Designing a nanobody against a HicB-family antitoxin, one round at a time

An exposed phenylalanine on a helix is the landmark of this site. Greasy neighbors surround it, and glutamates on the same helix offer negative charge close by. A binder here has to cover an aromatic ring and deal with acids at the same time.

The target is a HicB-family antitoxin from Peribacillus, part of a type II toxin-antitoxin system. The binder is a nanobody, numbered sequentially along the chain shown. Structures and outcomes alike are computed: predicted scores for the interface, not measured affinities, decide what counts as better or worse, and whether any design really binds is unknown.

Target sequence: MPIYQFYALIEPRDDSFFVKFPDIESCFTEGTTLSEAVNLAEETLGVYLSFCEDERAEIPKASPLNQMEVIQGTSLVLVQVNTDHFKGRT

Starting nanobody: EVQLVESGGGLVQPGGSLRLSCAASGSISSIFAMAWYRQAPGKGRELVAGILYNGRTGYADSVKGRFTISRDNAKNTLYLQMNSLRPEDTAVYYCAFTALDRDDRKFKKYWGQGTLVTVSS

The predicted pose of the binder on its target:
């Protein structure tokens, strides 16, 4: 079963937390709490990668930590997903 | 190139309803997500509602309970039913599809040109 790990960047905002994946342009989300934002990021990443597998699309290459920029005021979180957990979620 | 065409915008009174449609022209395949965004004057573009290929939907908090996103997969057409409209819903509404580009096998976001919704008494 493919297990993927990508770093997510969490940007606090006035009333929310914005989350994006530097390696995956189309993969971002926003939650009203940190916990919600992280959960939504994991879900979005898993669904995206599961769809890539199903369609035999190119899977973005995950960058290692030493290639991530340090951005003041943000947090970097490693998100792990197992794409089998997202298949069949119609 | 794929083009998305929105329709259904217009002028409506507060409390009224509109239904937006978005249809793809050209060849498009393997659609991961379809979404409505909006942009009010002087503001950034914000997500309003989205629907994933597996049927899951999501809504911005400001529109939950008032707007309903739906789709017709056979026609690659996206809809937004907007009820109980408020002046703050005034914006240009854009549809977007995230779909596989067959040539480079990467997902790309395709945008419509937008349709104006004005909610005013």
């Amino acid at each position: 079963m493919p297990i993927y790990q990508f770093y997510a960047l969490i940007e606090p905002r006035d009333d929310s937390f914005f989350v994006k994946f530097p390696d995956i342009e189309s993969c971002f989300t926003e939650g009203t709490t940190l916990s919600e934002a992280v959960n939504l990021a994991e879900e979005t990443l898993g669904v995206y990668l599961s769809f890539c597998e199903d369609e035999r699309a190119e899977i973005p290459k995950a960058s290692p930590l030493n290639q991530m920029e340090v951005i003041q005021g943000t947090s970097l979180v490693l998100v792990q997903v197992n794409t089998d957990h997202f298949k069949g979620r119609t | 190139e794929v083009q998305l065409v929105e329709s259904g915008g217009g002028l409506v009174q507060p409390g009224g309803s509109l239904r937006l449609s978005c249809a793809a022209s050209g060849s498009i395949s393997s659609i991961f997500a379809m979404a409505w965004y909006r942009q009010a004057p002087g503001k950034g573009r914000e997500l309003v509602a989205g629907i994933l290929y597996n049927g899951r939907t999501g809504y911005a908090d400001s529109v939950k309970g008032r707007f309903t996103i739906s789709r017709d997969n056979a026609k690659n057409t996206l809809y937004l039913q907007m009820n109980s409209l408020r002046p703050e819903d005034t914006a240009v509404y854009y549809c977007a599809f995230t779909a596989l580009d067959r040539d480079d096998r990467k997902f790309k976001k395709y945008w419509g040109q937008g349709t104006l919704v004005t909610v005013s008494s």

The phenylalanine is the target's F51, with V47 and Y48 beside it and E43 and E55 on the same helix. In the starting model, the binder's F32 and Y53 cover this greasy patch, joined by F107 from CDR3. The binder's S30 hydrogen-bonds to E55, its R56 pairs with E43, and its R105 holds the target's loop at E55, R56 and E58. Each round below changes the parent, the best design so far.

The opening round makes two substitutions: I to S at position 31 in CDR1, and R to A at position 105 in CDR3. Predicted binding is reduced, and the parent stays. In the parent, R105's side chain hydrogen-bonds to the backbone of the target's E55 and R56, while I31 has only slight contact with F51. The new model is too uncertain to show replacement contacts. Alanine cannot make those side-chain hydrogen bonds, a likely part of the loss, though the two changes are not separated.

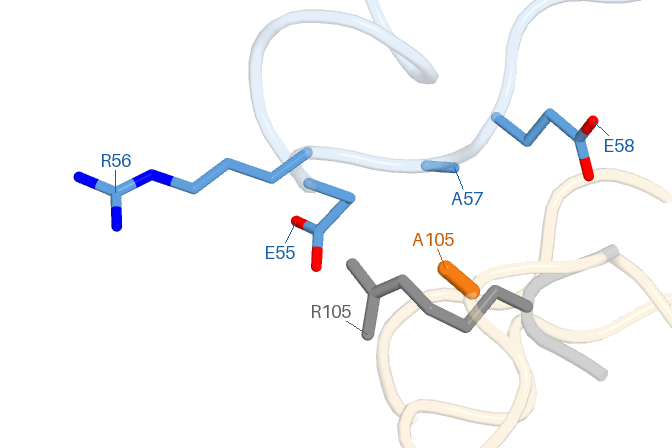
R to A at position 105, with target residues E55, R56, A57 and E58; the old side chain is gray, the new one orange and the target's residues blue. The close-ups each come from a single predicted structure, whose polar contacts are dashed; the description keeps to bonds found in a majority of the models.

The next substitution is G to N at position 58, in CDR2. Predicted binding is essentially unchanged, so the parent is kept. G58 has no lasting contact with the target, whereas N58 reaches the target's F18 and F28. Asparagine supplies a side chain where glycine has none, but the added contact seems to bring no net benefit by itself.

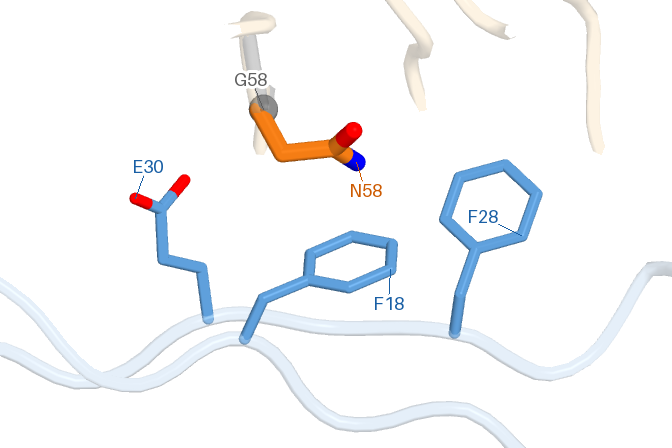
G to N at position 58, with the old binder laid onto the new pose and target residues F18, F28 and E30.

This round pairs G to N at position 58 with Y to I at position 53, also in CDR2. Predicted binding is greatly improved, and both substitutions enter the parent. Y53 touches the target's V47 and F51; I53 keeps only F51. N58 now meets F28 and E30, and the binder's L47 also reaches F28. Because N58 alone changes nothing, the gain appears to depend on I53, either by itself or together with N58. A smaller, purely greasy side chain may suit the patch better, though the contact list alone doesn't explain so large a gain.

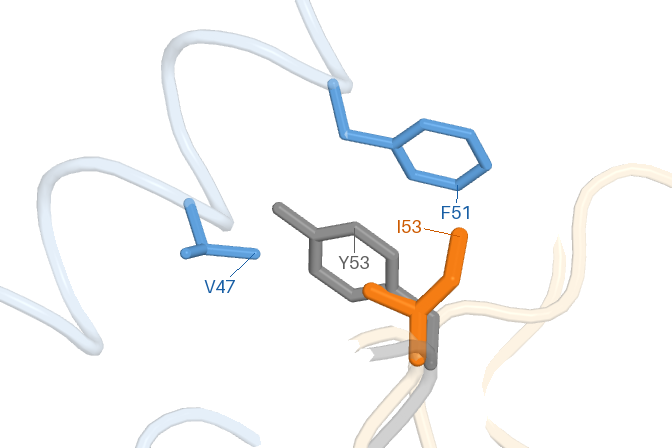
Y to I at position 53, with the old binder laid onto the new pose and target residues V47 and F51.

Four substitutions come together here: F to Y at position 32, L to S at 52, I to Y at 53 and D to S at 103. Predicted binding is strongly reduced; none is kept. Y32 loses the target's V47 but holds Y48 and F51, while Y53 regains V47. S52 drops L52's contact with T44, and position 103 touches nothing before or after. Elsewhere, the binder's K109 loses its salt bridge to E25. Serine is smaller and more polar than leucine, which may contribute, but the round can't assign blame.

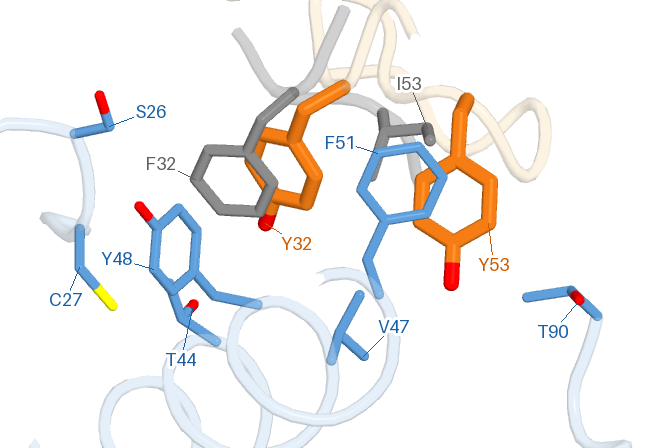
F to Y at position 32 and I to Y at position 53, with target residues S26, C27, T44, V47, Y48, F51 and T90.

Now R becomes I at position 56 in CDR2, and R becomes G at position 105 in CDR3. The result is reduced predicted binding, and the parent survives. R56 rests against the target's L40 and forms a salt bridge with E43; I56 still touches E43 but has no charge to pair with it. G105 keeps the backbone-to-backbone hydrogen bond with E58 and loses the side-chain bonds to the backbone of E55 and R56. Losing those polar links plausibly costs binding, in shares the round leaves open.

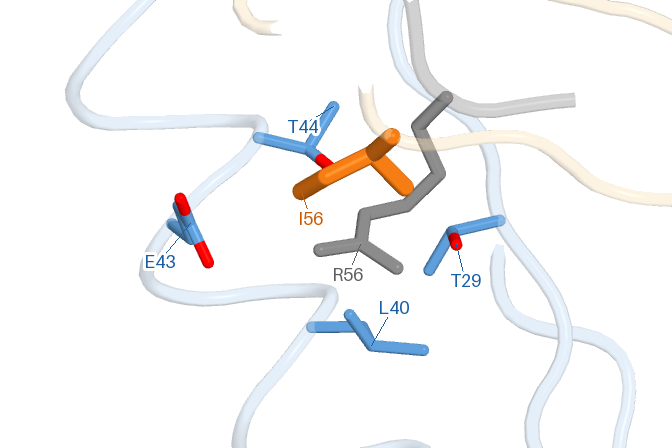
R to I at position 56, with target residues T29, L40, E43 and T44.

This variant carries S to P at position 30, F to P at 32, L to R at 52 and F to M at 107. Predicted binding falls sharply, leaving the parent in place. Those parent residues meet, in turn, the target's F51 and E55; V47, Y48 and F51; T44; and Y48, F51, C52 and A57. No reliable placement emerges for the variant. Two rigid prolines in CDR1, one of them replacing an aromatic ring, may be part of the problem, but four changes at once hide the cause.

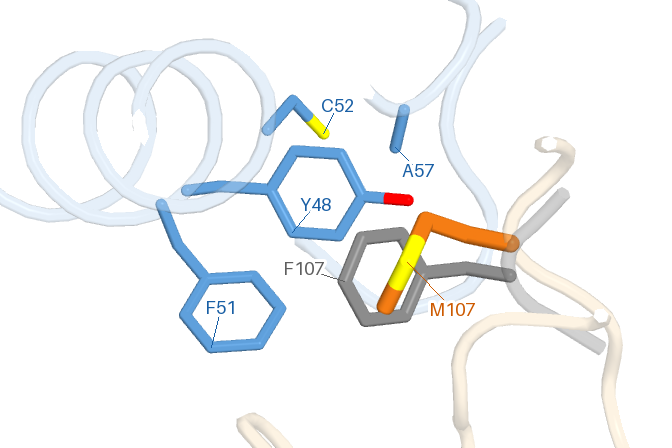
F to M at position 107, with target residues Y48, F51, C52 and A57.

Tyrosine enters twice, S to Y at position 30 and R to Y at position 56. Predicted binding is much reduced, and neither change is adopted. The parent's S30 hydrogen-bonds to the target's E55 and touches F51, while R56 pairs with E43. The new model doesn't settle, so its contacts can't be read. Tyrosine carries no positive charge to answer E43, one plausible cost alongside the extra bulk at position 30.

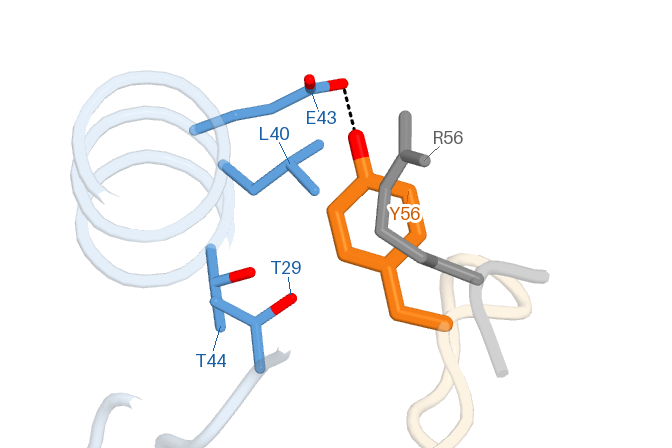
R to Y at position 56, with target residues T29, L40, E43 and T44.

Here the substitutions are S to Y at position 30, I to F at 31, N to I at 58 and R to D at 105. Predicted binding is again strongly reduced, and the parent is unchanged. The parent's N58 touches the target's F28 and E30, and its R105 binds the loop from E55 to E58. The variant has no dependable pose. Aspartate at 105 would put negative charge near two glutamates, a likely handicap, though not one isolated here.

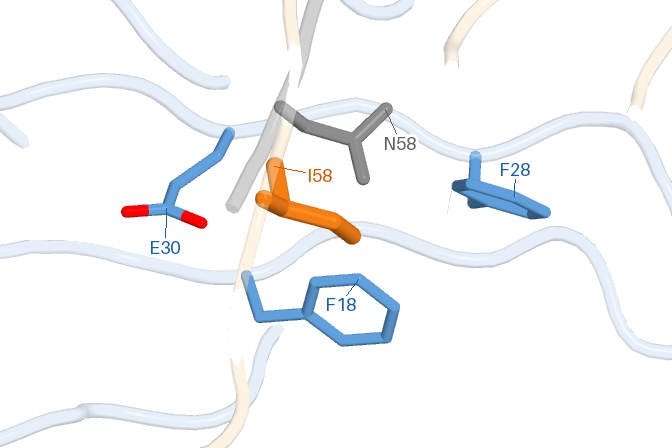
N to I at position 58, with target residues F18, F28 and E30.

A gentler-looking pair follows: S to T at position 30 and Y to V at position 59. Even so, predicted binding drops by a large margin, and the parent remains. S30 contacts the target's F51 and E55, while Y59 only grazes E30. Threonine keeps serine's hydroxyl and adds little bulk, so the size of the drop is surprising. With the new pose unresolved, the contacts do not explain it.

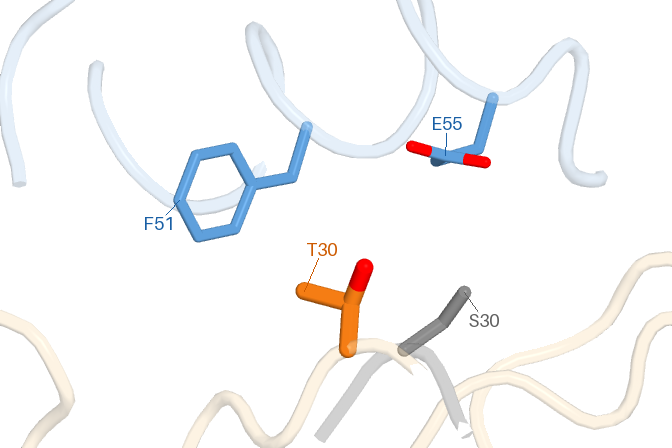
S to T at position 30, with target residues F51 and E55.

This round combines F to Y at position 32, I to M at 53, L to S at 100 and K to E at 109. Predicted binding is strongly reduced, so the parent holds. Y32 gains hydrogen bonds to the target's T44 and keeps its greasy neighbors, but M53 has only a faint contact with V47, and S100 loses L100's hold on A57. E109 replaces a salt bridge to E25 with two like charges close together, although it also bonds to S26. That repulsion may hurt; so may the loss of S30's bond to E55 and R56's bridge to E43.

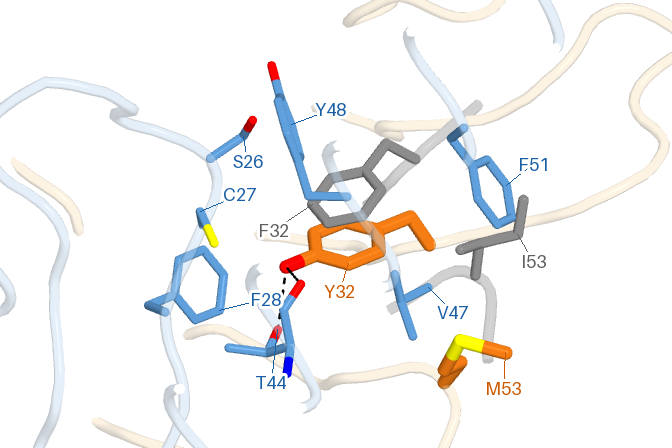
F to Y at position 32 and I to M at position 53, with target residues S26, C27, F28, T44, V47, Y48 and F51.

The pair here is S to F at position 30 and Y to I at position 59. Predicted binding is far lower, and the parent is retained. F30 still touches the target's F51 and E55, but the hydrogen bond to E55 is gone. Position 59 grazes E30 before and after. Phenylalanine has no polar group to satisfy the glutamate, which may matter here, though the second change clouds the reading.

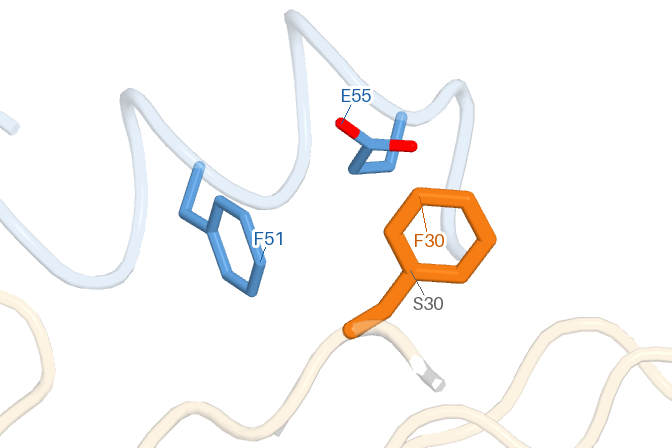
S to F at position 30, with target residues F51 and E55.

One substitution stands alone, K to Y at position 106 in CDR3. Predicted binding is reduced, and K106 stays. K106 both touches the target's E58 and forms a salt bridge with it; Y106 keeps the touch and loses the bridge. The simplest inference is that a positive charge suits this acidic spot better than a neutral ring.

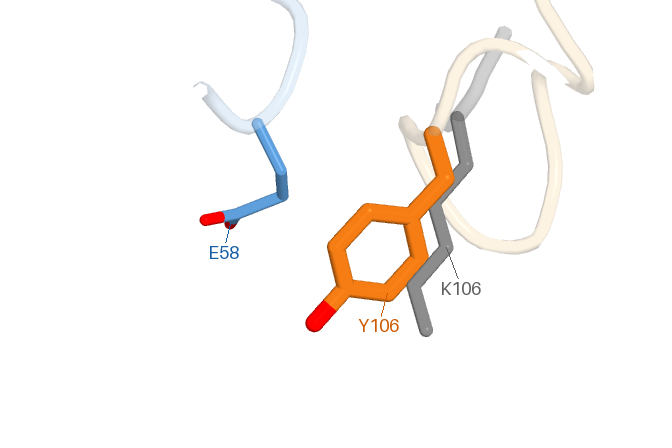
K to Y at position 106, with target residue E58.

At position 53 in CDR2, I changes to V. Predicted binding is about the same, and the parent keeps I53. V53 still covers the target's F51 and adds T90, while N58 loses its contacts with F28 and E30. Both side chains are greasy and similar in shape, so near-equivalence is unsurprising.

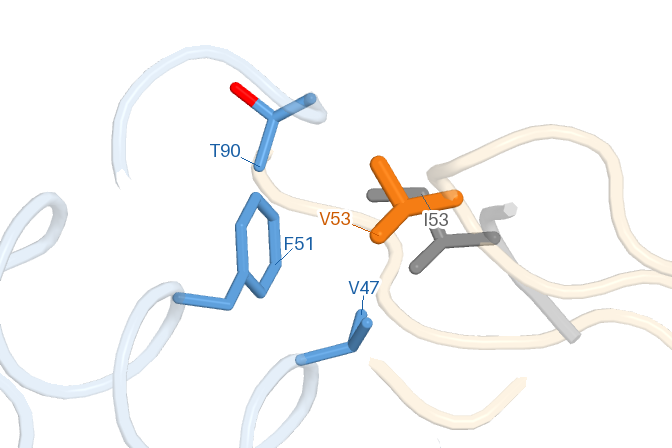
I to V at position 53, with target residues V47, F51 and T90.

S to Y at position 30 now appears by itself. Predicted binding is strongly reduced, so this substitution is costly even without company. S30 touches the target's F51 and E55 and hydrogen-bonds to E55; Y30 keeps only a contact with E55. The larger side chain probably fits poorly where a small one sits.

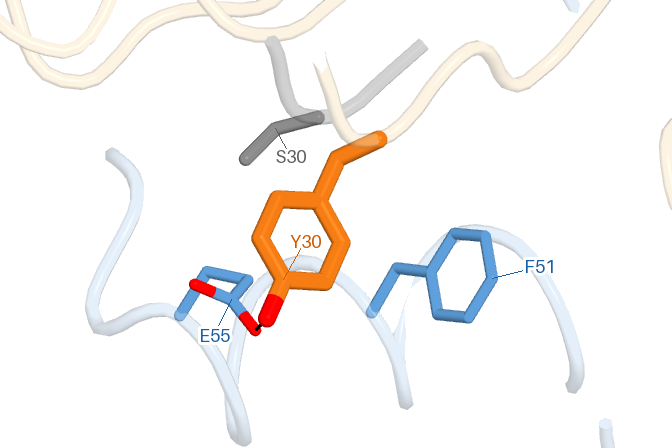
S to Y at position 30, with target residues F51 and E55.

I becomes L at position 31 in CDR1. Predicted binding is reduced, and I31 remains. Either residue has only marginal contact with the target's F51. The binder's N58 loses E30 in the new model, but nothing at position 31 itself accounts for the result.

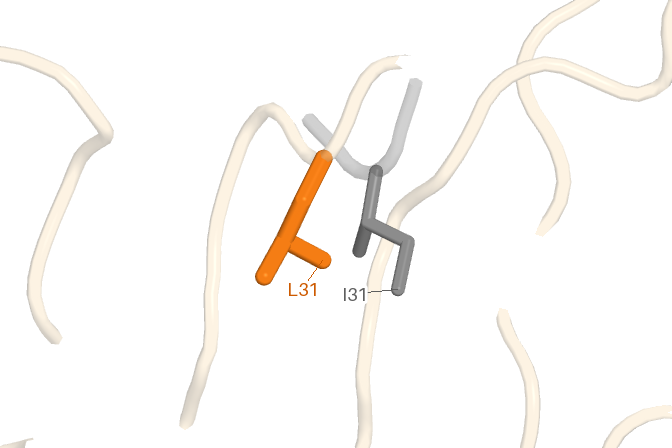
I to L at position 31, where no target residue is close enough to be drawn.

In CDR2, N gives way to Y at position 54. This too means reduced predicted binding, and the parent stands. Both N54 and Y54 rest against the target's V47, while N58 again loses E30. The larger ring wins no new contact of its own, so its extra bulk may simply bring no return.

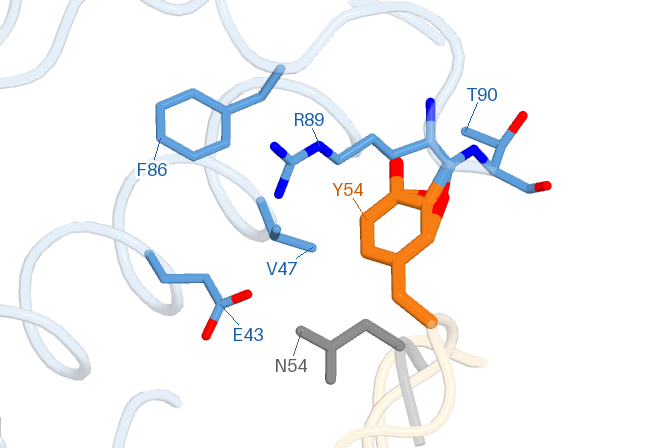
N to Y at position 54, with target residues E43, V47, F86, R89 and T90.

Four substitutions share this round: F to Y at position 32, A to Y at 33, N to W at 58 and Y to N at 59. Predicted binding is reduced, and none is carried forward. Y32 keeps the target's V47, Y48 and F51, and Y33 newly reaches F28. W58 holds F28 but loses E30, and the binder's T98 loses its hydrogen bond to S26. More aromatic surface evidently doesn't guarantee a gain, and which change does the harm remains unclear.

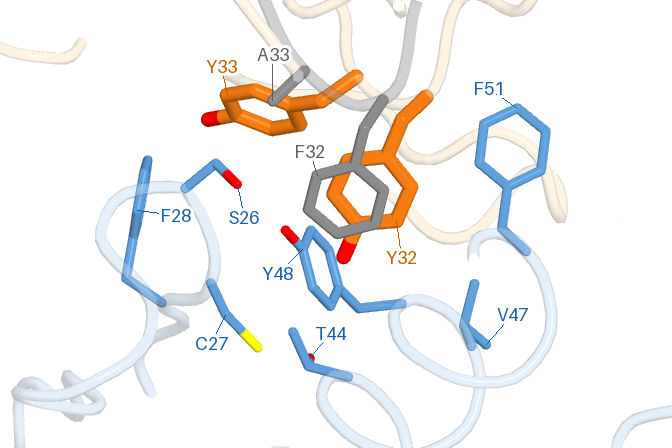
F to Y at position 32 and A to Y at position 33, with target residues S26, C27, F28, T44, V47, Y48 and F51.

A single CDR3 substitution takes T to F at position 98. Predicted binding is greatly improved, and F98 joins the parent. T98 touches and hydrogen-bonds to the target's S26. F98 gives up that bond but spreads over E25, S26 and F28. An aromatic side chain beside the target's F28 probably more than repays the lost polar link.

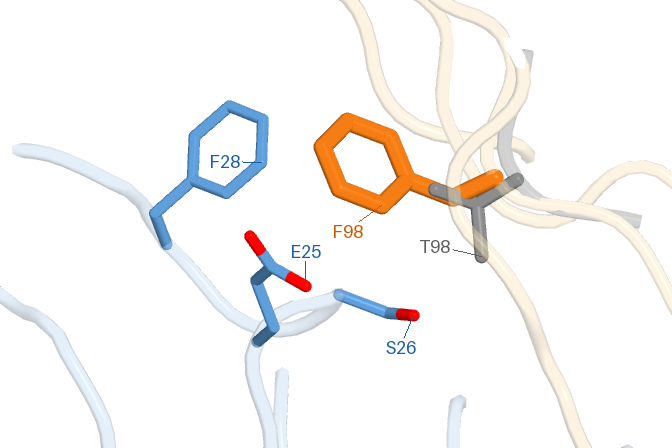
T to F at position 98, with target residues E25, S26 and F28.

This round brings L to I at position 52, D to S at 103, F to L at 107 and K to T at 109. Predicted binding is improved, and all four are adopted. I52 moves from the target's T44 to V47. L107 keeps F51 but gives up Y48, C52 and A57, and T109 trades a salt bridge with E25 for a hydrogen bond. Position 103 still touches nothing. The binder's D61 also gains a hydrogen bond to the backbone of D15. With contacts both won and lost, the list doesn't show which change helps.

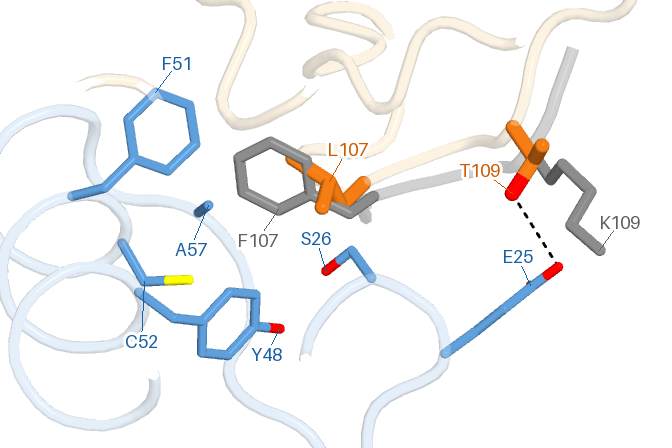
F to L at position 107 and K to T at position 109, with target residues E25, S26, Y48, F51, C52 and A57.

That design is the best of the run, with predicted binding greatly improved over the start. It differs by seven substitutions: L52I, Y53I, G58N, T98F, D103S, F107L and K109T.

Final nanobody: EVQLVESGGGLVQPGGSLRLSCAASGSISSIFAMAWYRQAPGKGRELVAGIIINGRTNYADSVKGRFTISRDNAKNTLYLQMNSLRPEDTAVYYCAFFALDRSDRKLKTYWGQGTLVTVSS

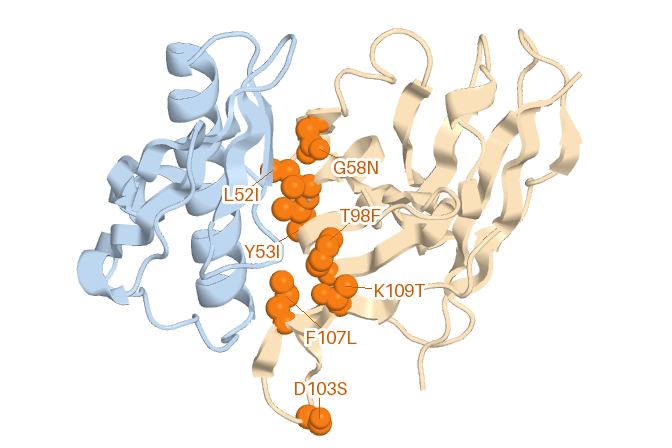
The whole final complex, with the target pale blue, the binder pale orange and the side chains that differ from the start as orange spheres.

What does this target want from a binder? Around its F51 and V47, the predictions favor greasy side chains of moderate size. At position 53, isoleucine and valine score alike, while tyrosine and methionine appear only in weaker designs. Isoleucine at 52 and leucine at 107 belong to the best design, though neither is tested alone. F32 covers the same patch, and every round that replaces it loses ground, always alongside other changes.

The target's F28 is the second greasy anchor. Phenylalanine at position 98 is the clearest single gain. N58 also reaches F28, but helps only in company with I53.

The acids call for polar or positive partners. K106 opposite E58 is supported by a substitution made alone. R56 opposite E43 and R105 along the loop from E55 to E58 look valuable too, though their replacements always come with other changes. Near E25, threonine is accepted at position 109 as part of an improved design, so a full charge isn't essential there; glutamate, which places like charges together, appears in a much weaker one.

Position 30 should stay a small serine near E55: tyrosine is strongly unfavorable even alone, and threonine, phenylalanine and proline all sit in much weaker designs. I31 and N54 are also best left as they are, since leucine and tyrosine respectively reduce predicted binding on their own. The predictions warn against adding bulk in CDR1 or at position 54, removing positive charge opposite E58, and assuming that another contact always means a better binder.